User: The target is a DUF3077 domain-containing protein from Pseudomonas, possibly just one domain of it: MTHPKLFPAVLASLQLNQMMIGEAFEEIAAWLDKEGATVTAQKLRVRVGDLRFNAEVMDKAITELLTSDEIMH

The starting antibody Fv is: VH: EVQLVESGAEVKKPGSSVKVSCKASGGSLINIVISWVRQAPGQGLEWMGRIFLLGGATRYAQKFQGRVTITADESTSTAYMELSSLRSEDTAVYYCAREDRDGAIIFMAYWGQGTTVTVSS VL: QSALTQPASVSGSLGQSVTISCTGTSSDVRYLFEVSWYQQHPGKAPNLMIYDDNRASGVSNRFSGSKSGNTASLTISGLQAEDEADYYCSSRLSGSLYVFGGGTKLTVL

Predicted starting complex, target first:
């Protein structure tokens, strides 16, 4: 029933989706600035910064899962 | 229960480097984020950068980019801050601080005792 | 030169209230985000007092934080001698960064 690469592959796909959502929010923040909603744009950019930081954490963790001896050994 | 213990005081010559350690204990050990903050004598706090111990993702204040390197040893829950090309104005107390959160709000909740670094010839 | 401006000093009498301001002075802090306040006694590490509009665990309800526009305020009511310390504000910046204000020395008269 278990597939040794399935769990890291699902995590990597979820990570990619979150990065794409973060990029979409950056585009929305730029539009909000253009429309004069600068407070909301800044709040959104701080949140996106947190997402990008956490994405770097997840990238390393997923790589370790893909190369770990603990995967089905 | 959360504690941060920093390495001992250092005396350095101009042009050298210093590496300060910060060992975290207590609380959760899987989501440790450490910030480094310095304070020159009689001066205010300066935020230098942060690291997520698991995976080693870092962010640096623009002022310190190129001179500061923050690293971690996940197995010992220890963060390190290395400052290169030291000058007399780098004489300061160097604090580590552990972040905590309340929902999406993050803040520097727990502080080490500080490490005094003196740069003199 | 800090991007967050605080008064260098403030003073107040025992039992009275004092307010310490923190104002963004650069484009990176035009709008303050998740302001925190730290207390530091001489020779000691900073101690978290306020994060956003919340008191940190164990902090007296005499301390409160507020924000209006690009200015945040720490208000300390019922001043006690032990409140004499340095106070720093911080704001969060885009890119997952922090910045501190220059600090305010509070003297209790």
């Amino acid at each position: 029933m278990t597939h040794p690469k399935l769990f890291p592959a699902v995590l990597a796909s979820l990570q990619l989706n979150q990065m794409m959502i973060g990029e979409a929010f950056e585009e929305i923040a730029a539009w909000l600035d253009k429309e004069g909603a600068t407070v909301t744009a800044q709040k959104l950019r701080v949140r996106v910064g947190d997402l990008r930081f956490n994405a770097e954490v997840m990238d390393k963790a997923i790589t370790e899962l893909l190369t770990s001896d603990e995967i089905m050994h | 229960e959360v504690q941060l213990v920093e390495s001992g005081a250092e005396v350095k010559k101009p042009g050298s480097s210093v590496k300060v350690s910060c060992k975290a204990s207590g609380g959760s050990l899987i989501n440790i984020v450490i910030s480094w903050v310095r304070q020159a004598p009689g001066q205010g706090l300066e935020w230098m950068g942060r690291i997520f111990l698991l995976g080693g993702a870092t962010r640096y204040a623009q002022k310190f980019q190129g001179r500061v390197t923050i690293t971690a040893d996940e197995s010992t829950s220890t963060a390190y801050m290395e400052l290169s090309s030291l000058r007399s104005e780098d004489t300061a107390v160097y604090y580590c601080a552990r972040e905590d959160r309340d929902g999406a709000i993050i803040f520097m909740a727990y502080w080490g005792q500080g490490t005094t670094v003196t740069v003199s010839s | 030169q800090s991007a967050l401006t605080q008064p260098a000093s403030v003073s107040g009498s025992l039992g009275q209230s004092v307010t310490i301001s923190c104002t963004g002075t650069s484009s990176d802090v035009r709008y303050l985000f998740e302001v925190s306040w730290y207390q530091q006694h001489p020779g000691k590490a900073p101690n978290l007092m306020i994060y956003d509009d919340n008191r940190a665990s164990g902090v007296s309800n005499r301390f409160s934080g507020s924000k209006s526009g690009n200015t945040a305020s720490l208000t300390i009511s019922g001043l006690q001698a032990e409140d004499e310390a340095d106070y720093y504000c911080s704001s969060r910046l885009s890119g997952s960064l922090y910045v501190f204000g220059g600090g305010t020395k509070l003297t209790v008269l």

Where do they meet?

Model: On a helical surface running from Thr38 to Glu64 of the target. The light chain (LC) covers Val39, Val46, Arg47 and Asp50, while the heavy chain (HC) gathers around Phe53, Glu56 and Val57. Binder residues carry HC or LC, target residues have no prefix, and numbering is sequential along each chain. All structures and outcomes here are computed estimates, not measurements.

User: Is LC Arg92Gly good or bad for binding?

Model: Bad, by prediction. In CDR-L3, LC Arg92 rests against Val46 and forms a salt bridge with Asp50. The glycine design has no reliable pose, but those contacts probably outweigh any repulsion from nearby Arg47. The start remains the incumbent, the best design so far.

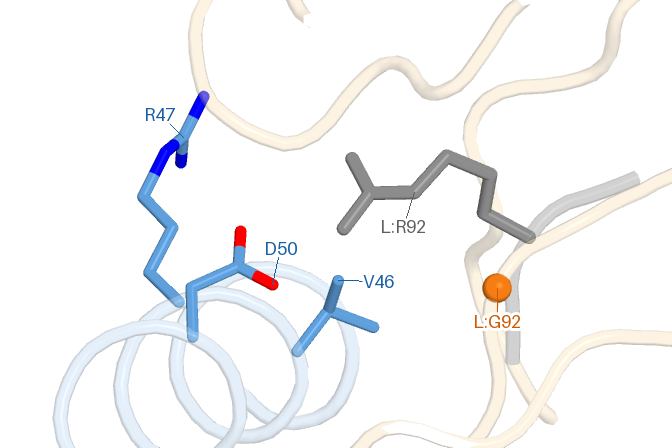
LC Arg92Gly beside Val46, Arg47 and Asp50, with the old side chain gray, the new orange and target residues blue. Each close-up shows one of several predicted models, with close polar atoms joined by dashes; some don't hold up in repeat predictions, and the text doesn't count them.

User: Would HC Phe52Tyr with LC Ser96Arg hurt the binder's grip?

Model: Yes, predicted binding weakens. HC Phe52, in CDR-H2, touches Phe53 and Val57, and LC Ser96, in CDR-L3, also meets Phe53. Enlarging both may crowd that ring, though the new arrangement is uncertain and neither mutation can be blamed alone.

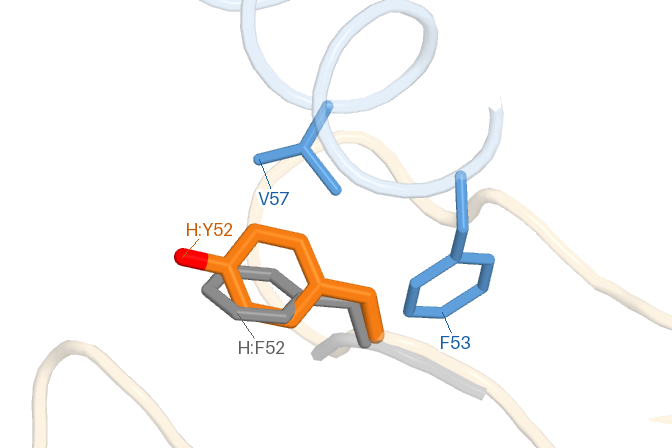
HC Phe52Tyr, overlaid on the incumbent's pose, with Phe53 and Val57.

User: Would HC Arg59Trp bind less well than the incumbent?

Model: Yes, less well in the model. HC Arg59, in CDR-H2, lies against Phe53 and pairs with Glu56. Tryptophan cannot supply that salt bridge, a plausible cause, although this design cannot be placed with confidence.

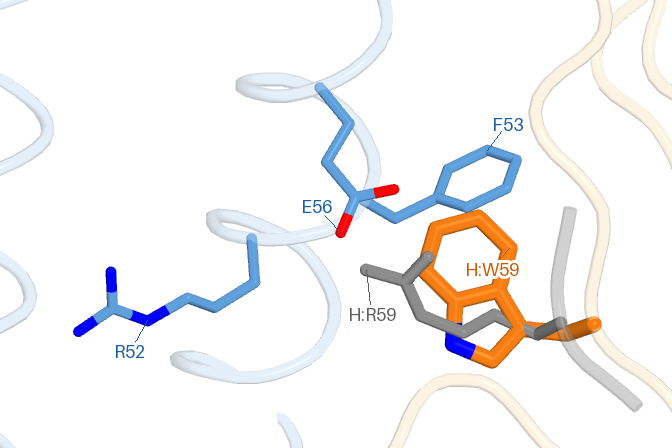
HC Arg59Trp with Arg52, Phe53 and Glu56.

User: Good or bad: LC Glu34Tyr plus LC Ser96Val?

Model: Bad for predicted binding. Tyrosine removes the charge that lets LC Glu34, in CDR-L1, pair with Arg47, while valine replaces a small polar side chain beside Phe53. Either could matter, and no dependable pose settles it.

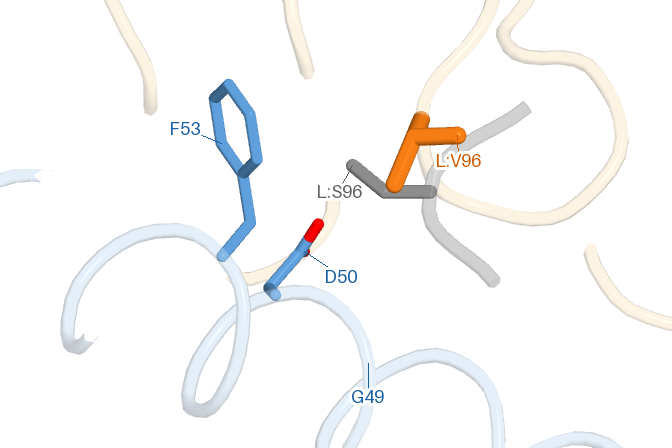
LC Ser96Val with Gly49, Asp50 and Phe53.

User: Would HC Arg50Trp with LC Leu93Val loosen the grip?

Model: Yes, it is expected to. HC Arg50, in CDR-H2, presses on Phe53, whereas LC Leu93, in CDR-L3, only grazes Val46. A rigid indole may fit poorly where flexible arginine sits, but the new contacts are unresolved and the two effects inseparable.

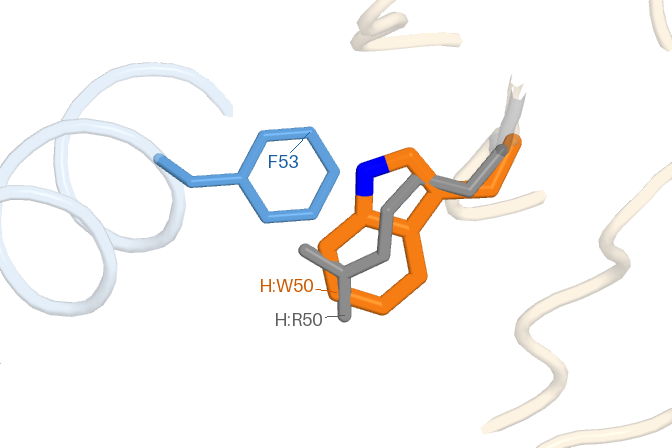
HC Arg50Trp beside Phe53.

User: Would HC Phe52Ala bind less well than the incumbent?

Model: No, it is predicted to bind better, and it becomes the incumbent. Alanine keeps the Phe53 contact and gives up Val57. Losing a contact does not explain a gain, but perhaps the smaller side chain lets CDR-H2 settle more comfortably around Phe53.

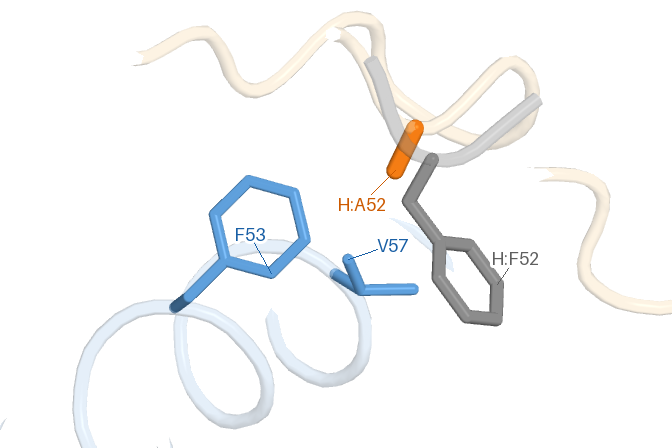
HC Phe52Ala with Phe53 and Val57.

User: Are HC Gly55Glu and HC Arg59Tyr together good or bad?

Model: Bad, the prediction says, and without a trustworthy pose. HC Gly55, in CDR-H2, just brushes Lys60. Glutamate could in principle pair with that lysine, but it costs glycine's backbone freedom, and tyrosine forfeits the Glu56 salt bridge.

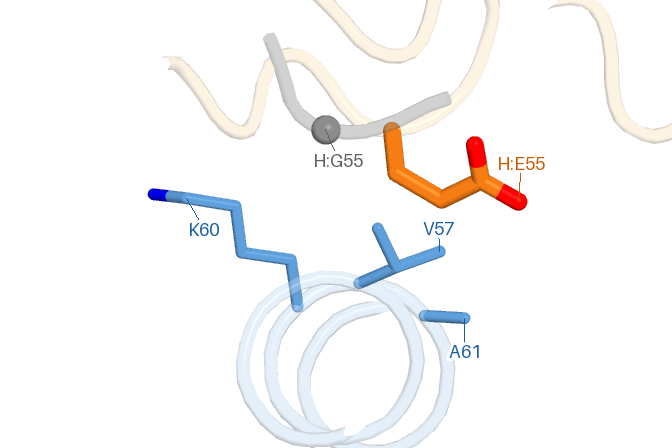
HC Gly55Glu with Val57, Lys60 and Ala61.

User: Would HC Leu54Trp with HC Arg59Tyr hurt the grip?

Model: Yes, modelled binding is far weaker. HC Leu54, in CDR-H2, skims Val57, Ala61 and Glu64, and where tryptophan would sit is unclear. The previous design shares HC Arg59Tyr, so the steeper fall suggests that, alongside it, this bulky ring is tolerated less well than HC Gly55Glu.

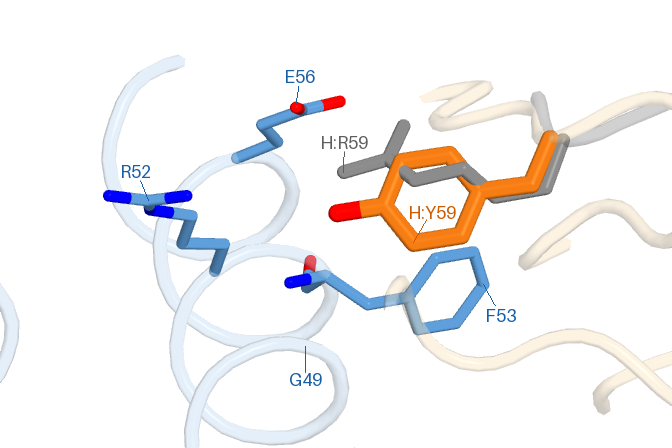
HC Arg59Tyr with Gly49, Arg52, Phe53 and Glu56.

User: Would HC Arg50Pro plus LC Tyr31Asp bind less well?

Model: Yes, computed binding drops. Proline still touches Phe53, while aspartate, in CDR-L1, keeps tyrosine's contact with Val39 but loses Lys43. Proline may strain the backbone, or a charge may suit nonpolar Val39 poorly.

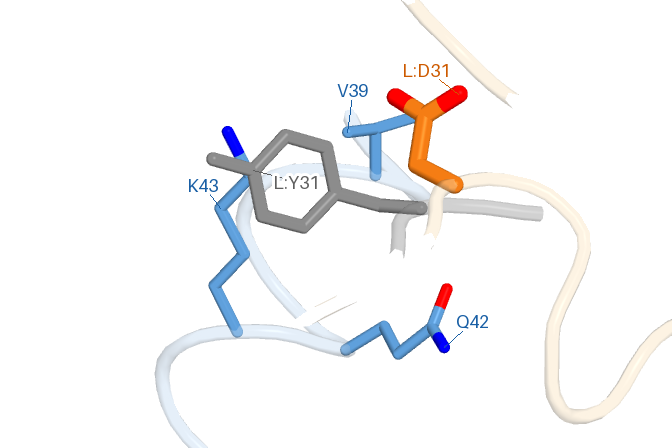
LC Tyr31Asp with Val39, Gln42 and Lys43.

User: Good or bad for binding: LC Phe33Val with LC Glu34Asp?

Model: Good, by prediction, and both CDR-L1 mutations join the incumbent. LC Phe33 lies against Val46 and Arg47, whereas valine meets Gln42, Lys43 and Val46. The shorter acid keeps the Arg47 salt bridge. Elsewhere, LC Ser96 gains a hydrogen bond to Asp50, and HC Ala104 trades its backbone hydrogen bond to Arg47 for packing. Smaller side chains may let the loop seat better, though neither earns the credit alone.

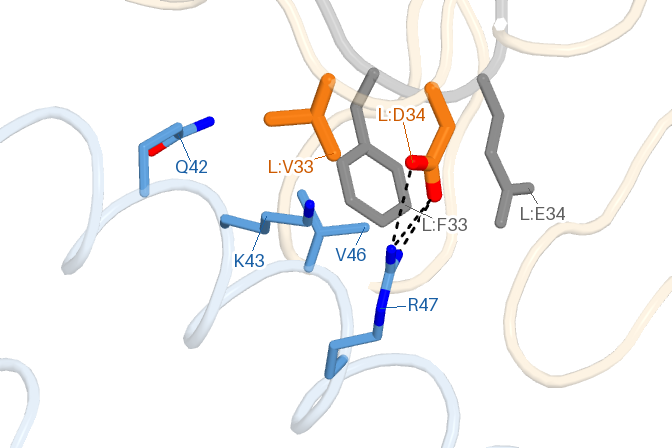
LC Phe33Val and LC Glu34Asp with Gln42, Lys43, Val46 and Arg47.

User: Would HC Arg50Ala weaken the hold?

Model: Yes, in the model it would. Arginine reaches Phe53, while alanine makes no consistent target contact, and LC Asp34 now sits near the like-charged Asp50. Hydrogen bonds appear from the HC Ala104 backbone to Arg47 and from LC Ser96 to the Gly49 backbone, but apparently do not compensate.

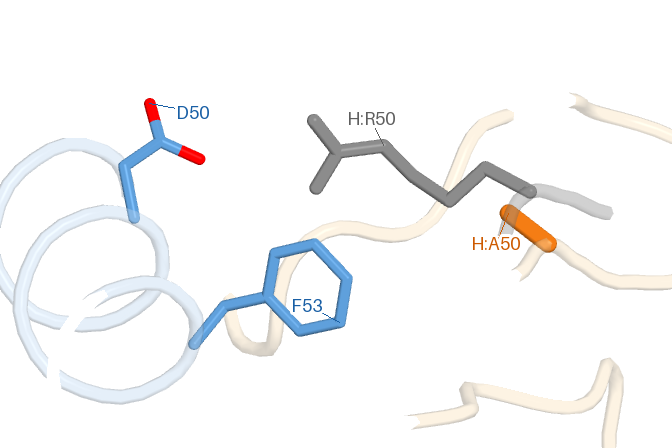
HC Arg50Ala with Asp50 and Phe53.

User: Would LC Ser96His bind less well than the incumbent?

Model: Yes, it is predicted to. Histidine keeps serine's Asp50 hydrogen bond and Phe53 contact, adds packing against Gly49 and Asp50, and bonds to the Gly49 backbone. HC Ala104 regains its backbone bond to Arg47, while LC Val33 loses Lys43. These contacts do not readily explain the decline, though extra bulk may shift the light chain.

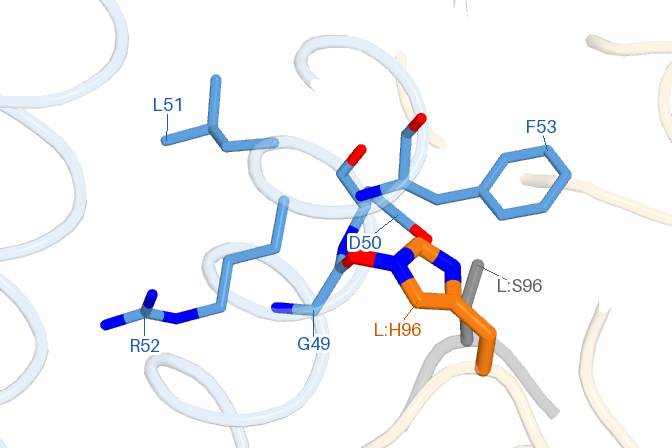
LC Ser96His with Gly49, Asp50, Leu51, Arg52 and Phe53.

User: Is LC Tyr31Val good or bad?

Model: Neither: predicted binding is about the same, so the incumbent stays. Tyrosine hydrogen-bonds to Thr38 and lies against Thr38, Val39 and Gln42. Valine covers Val39, Gln42 and Lys43, with LC Arg30 taking over at Thr38. The HC Ala104 backbone bond returns, but LC Asp34 nears Asp50, so gains and losses may cancel.

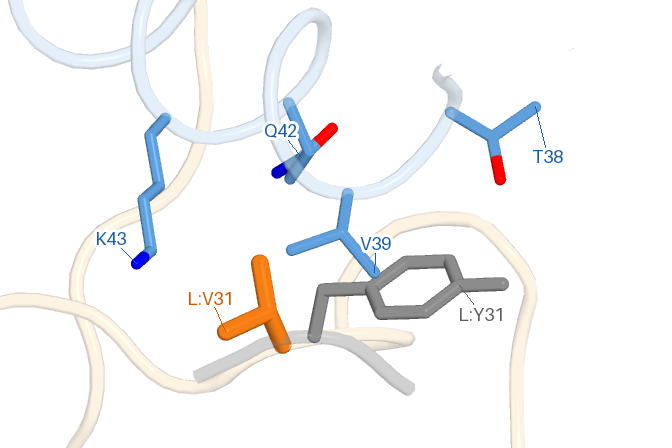
LC Tyr31Val with Thr38, Val39, Gln42 and Lys43.

User: Would HC Ile106Tyr hurt the grip?

Model: No, binding is expected to hold steady, and the incumbent is unchanged. Both side chains touch Asp50 from CDR-H3, and tyrosine adds a hydrogen bond to Asn54. That bond may merely repay the cost of taking the hydroxyl out of water.

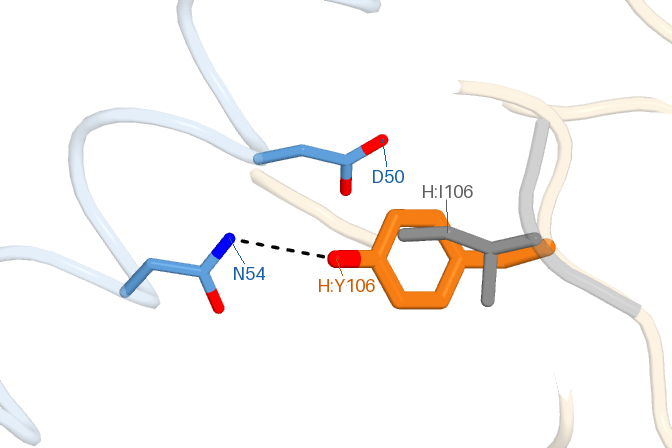
HC Ile106Tyr with Asp50 and Asn54.

User: Would HC Ala57Arg with HC Ala104Trp bind less well?

Model: Yes, less well as modelled. HC Ala57, in CDR-H2, touches Phe53 and Glu56, while arginine meets Glu56 and Val57 without forming a salt bridge. In CDR-H3, tryptophan rests on Arg47 as alanine does. The lost Phe53 contact or the added bulk at either position could be responsible.

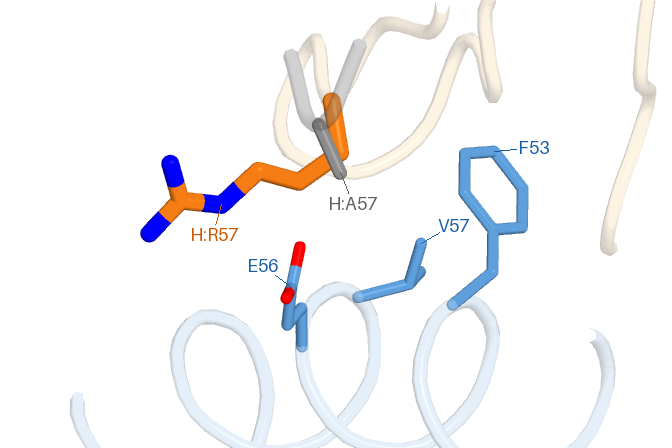
HC Ala57Arg with Phe53, Glu56 and Val57.

User: Good or bad for binding: HC Ala57Val?

Model: Good, according to the prediction, and it is carried forward. Valine retains Phe53 and Glu56 and also reaches the target's Val57. Its compact branch probably fills a nonpolar gap without disturbing its neighbours.

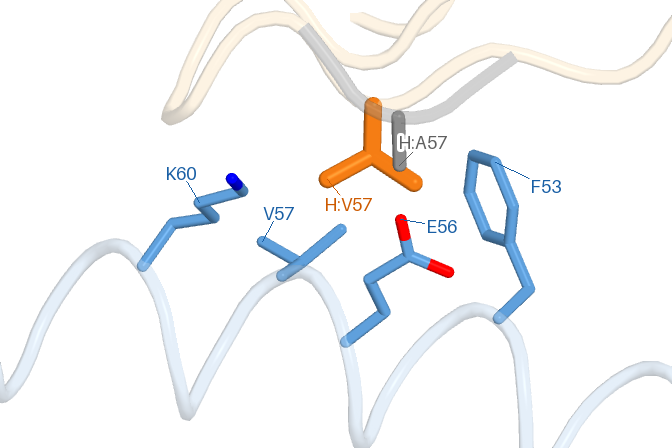
HC Ala57Val with Phe53, Glu56, Val57 and Lys60.

User: Which design ranks highest overall?

Model: The one carrying HC Phe52Ala, HC Ala57Val, LC Phe33Val and LC Glu34Asp. It is predicted to bind far better than the start, with moderate confidence in its interface.

Its sequence is: VH: EVQLVESGAEVKKPGSSVKVSCKASGGSLINIVISWVRQAPGQGLEWMGRIALLGGVTRYAQKFQGRVTITADESTSTAYMELSSLRSEDTAVYYCAREDRDGAIIFMAYWGQGTTVTVSS VL: QSALTQPASVSGSLGQSVTISCTGTSSDVRYLVDVSWYQQHPGKAPNLMIYDDNRASGVSNRFSGSKSGNTASLTISGLQAEDEADYYCSSRLSGSLYVFGGGTKLTVL

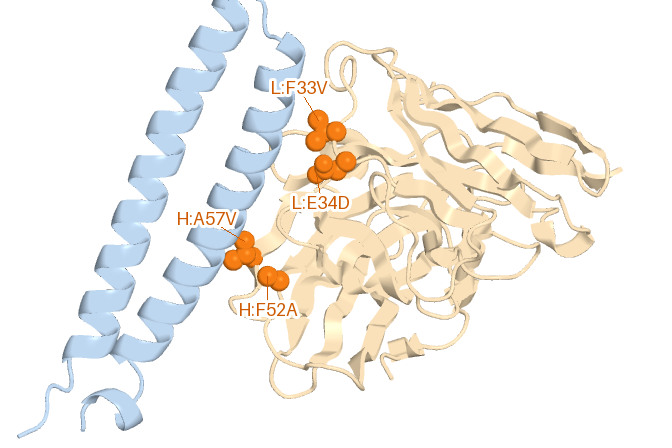
The whole complex, with the target pale blue, the binder pale orange and side chains that differ from the start as orange spheres.

User: What does this target want from a binder?

Model: The predictions favor surrounding Phe53 with compact side chains, namely HC Val33, HC Ala52, HC Val57 and LC Ser96, together with the long arms of HC Arg50 and HC Arg59. They also favor matching the target's charges: HC Arg59 with Glu56, LC Arg92 with Asp50, and an acid at LC position 34 with Arg47. Toward the Val39 end, LC Val33 and LC Asp34 do well as a pair, and LC position 31 accepts tyrosine or valine.

They disfavor stripping back HC Arg50 or LC Arg92, putting an aromatic ring at HC position 52 or 59, and enlarging LC Ser96. Tryptophan at HC position 54 also looks risky, though it appears only with another mutation. An extra hydrogen bond does not by itself improve predicted binding, so fit and charge pairing seem the better guides.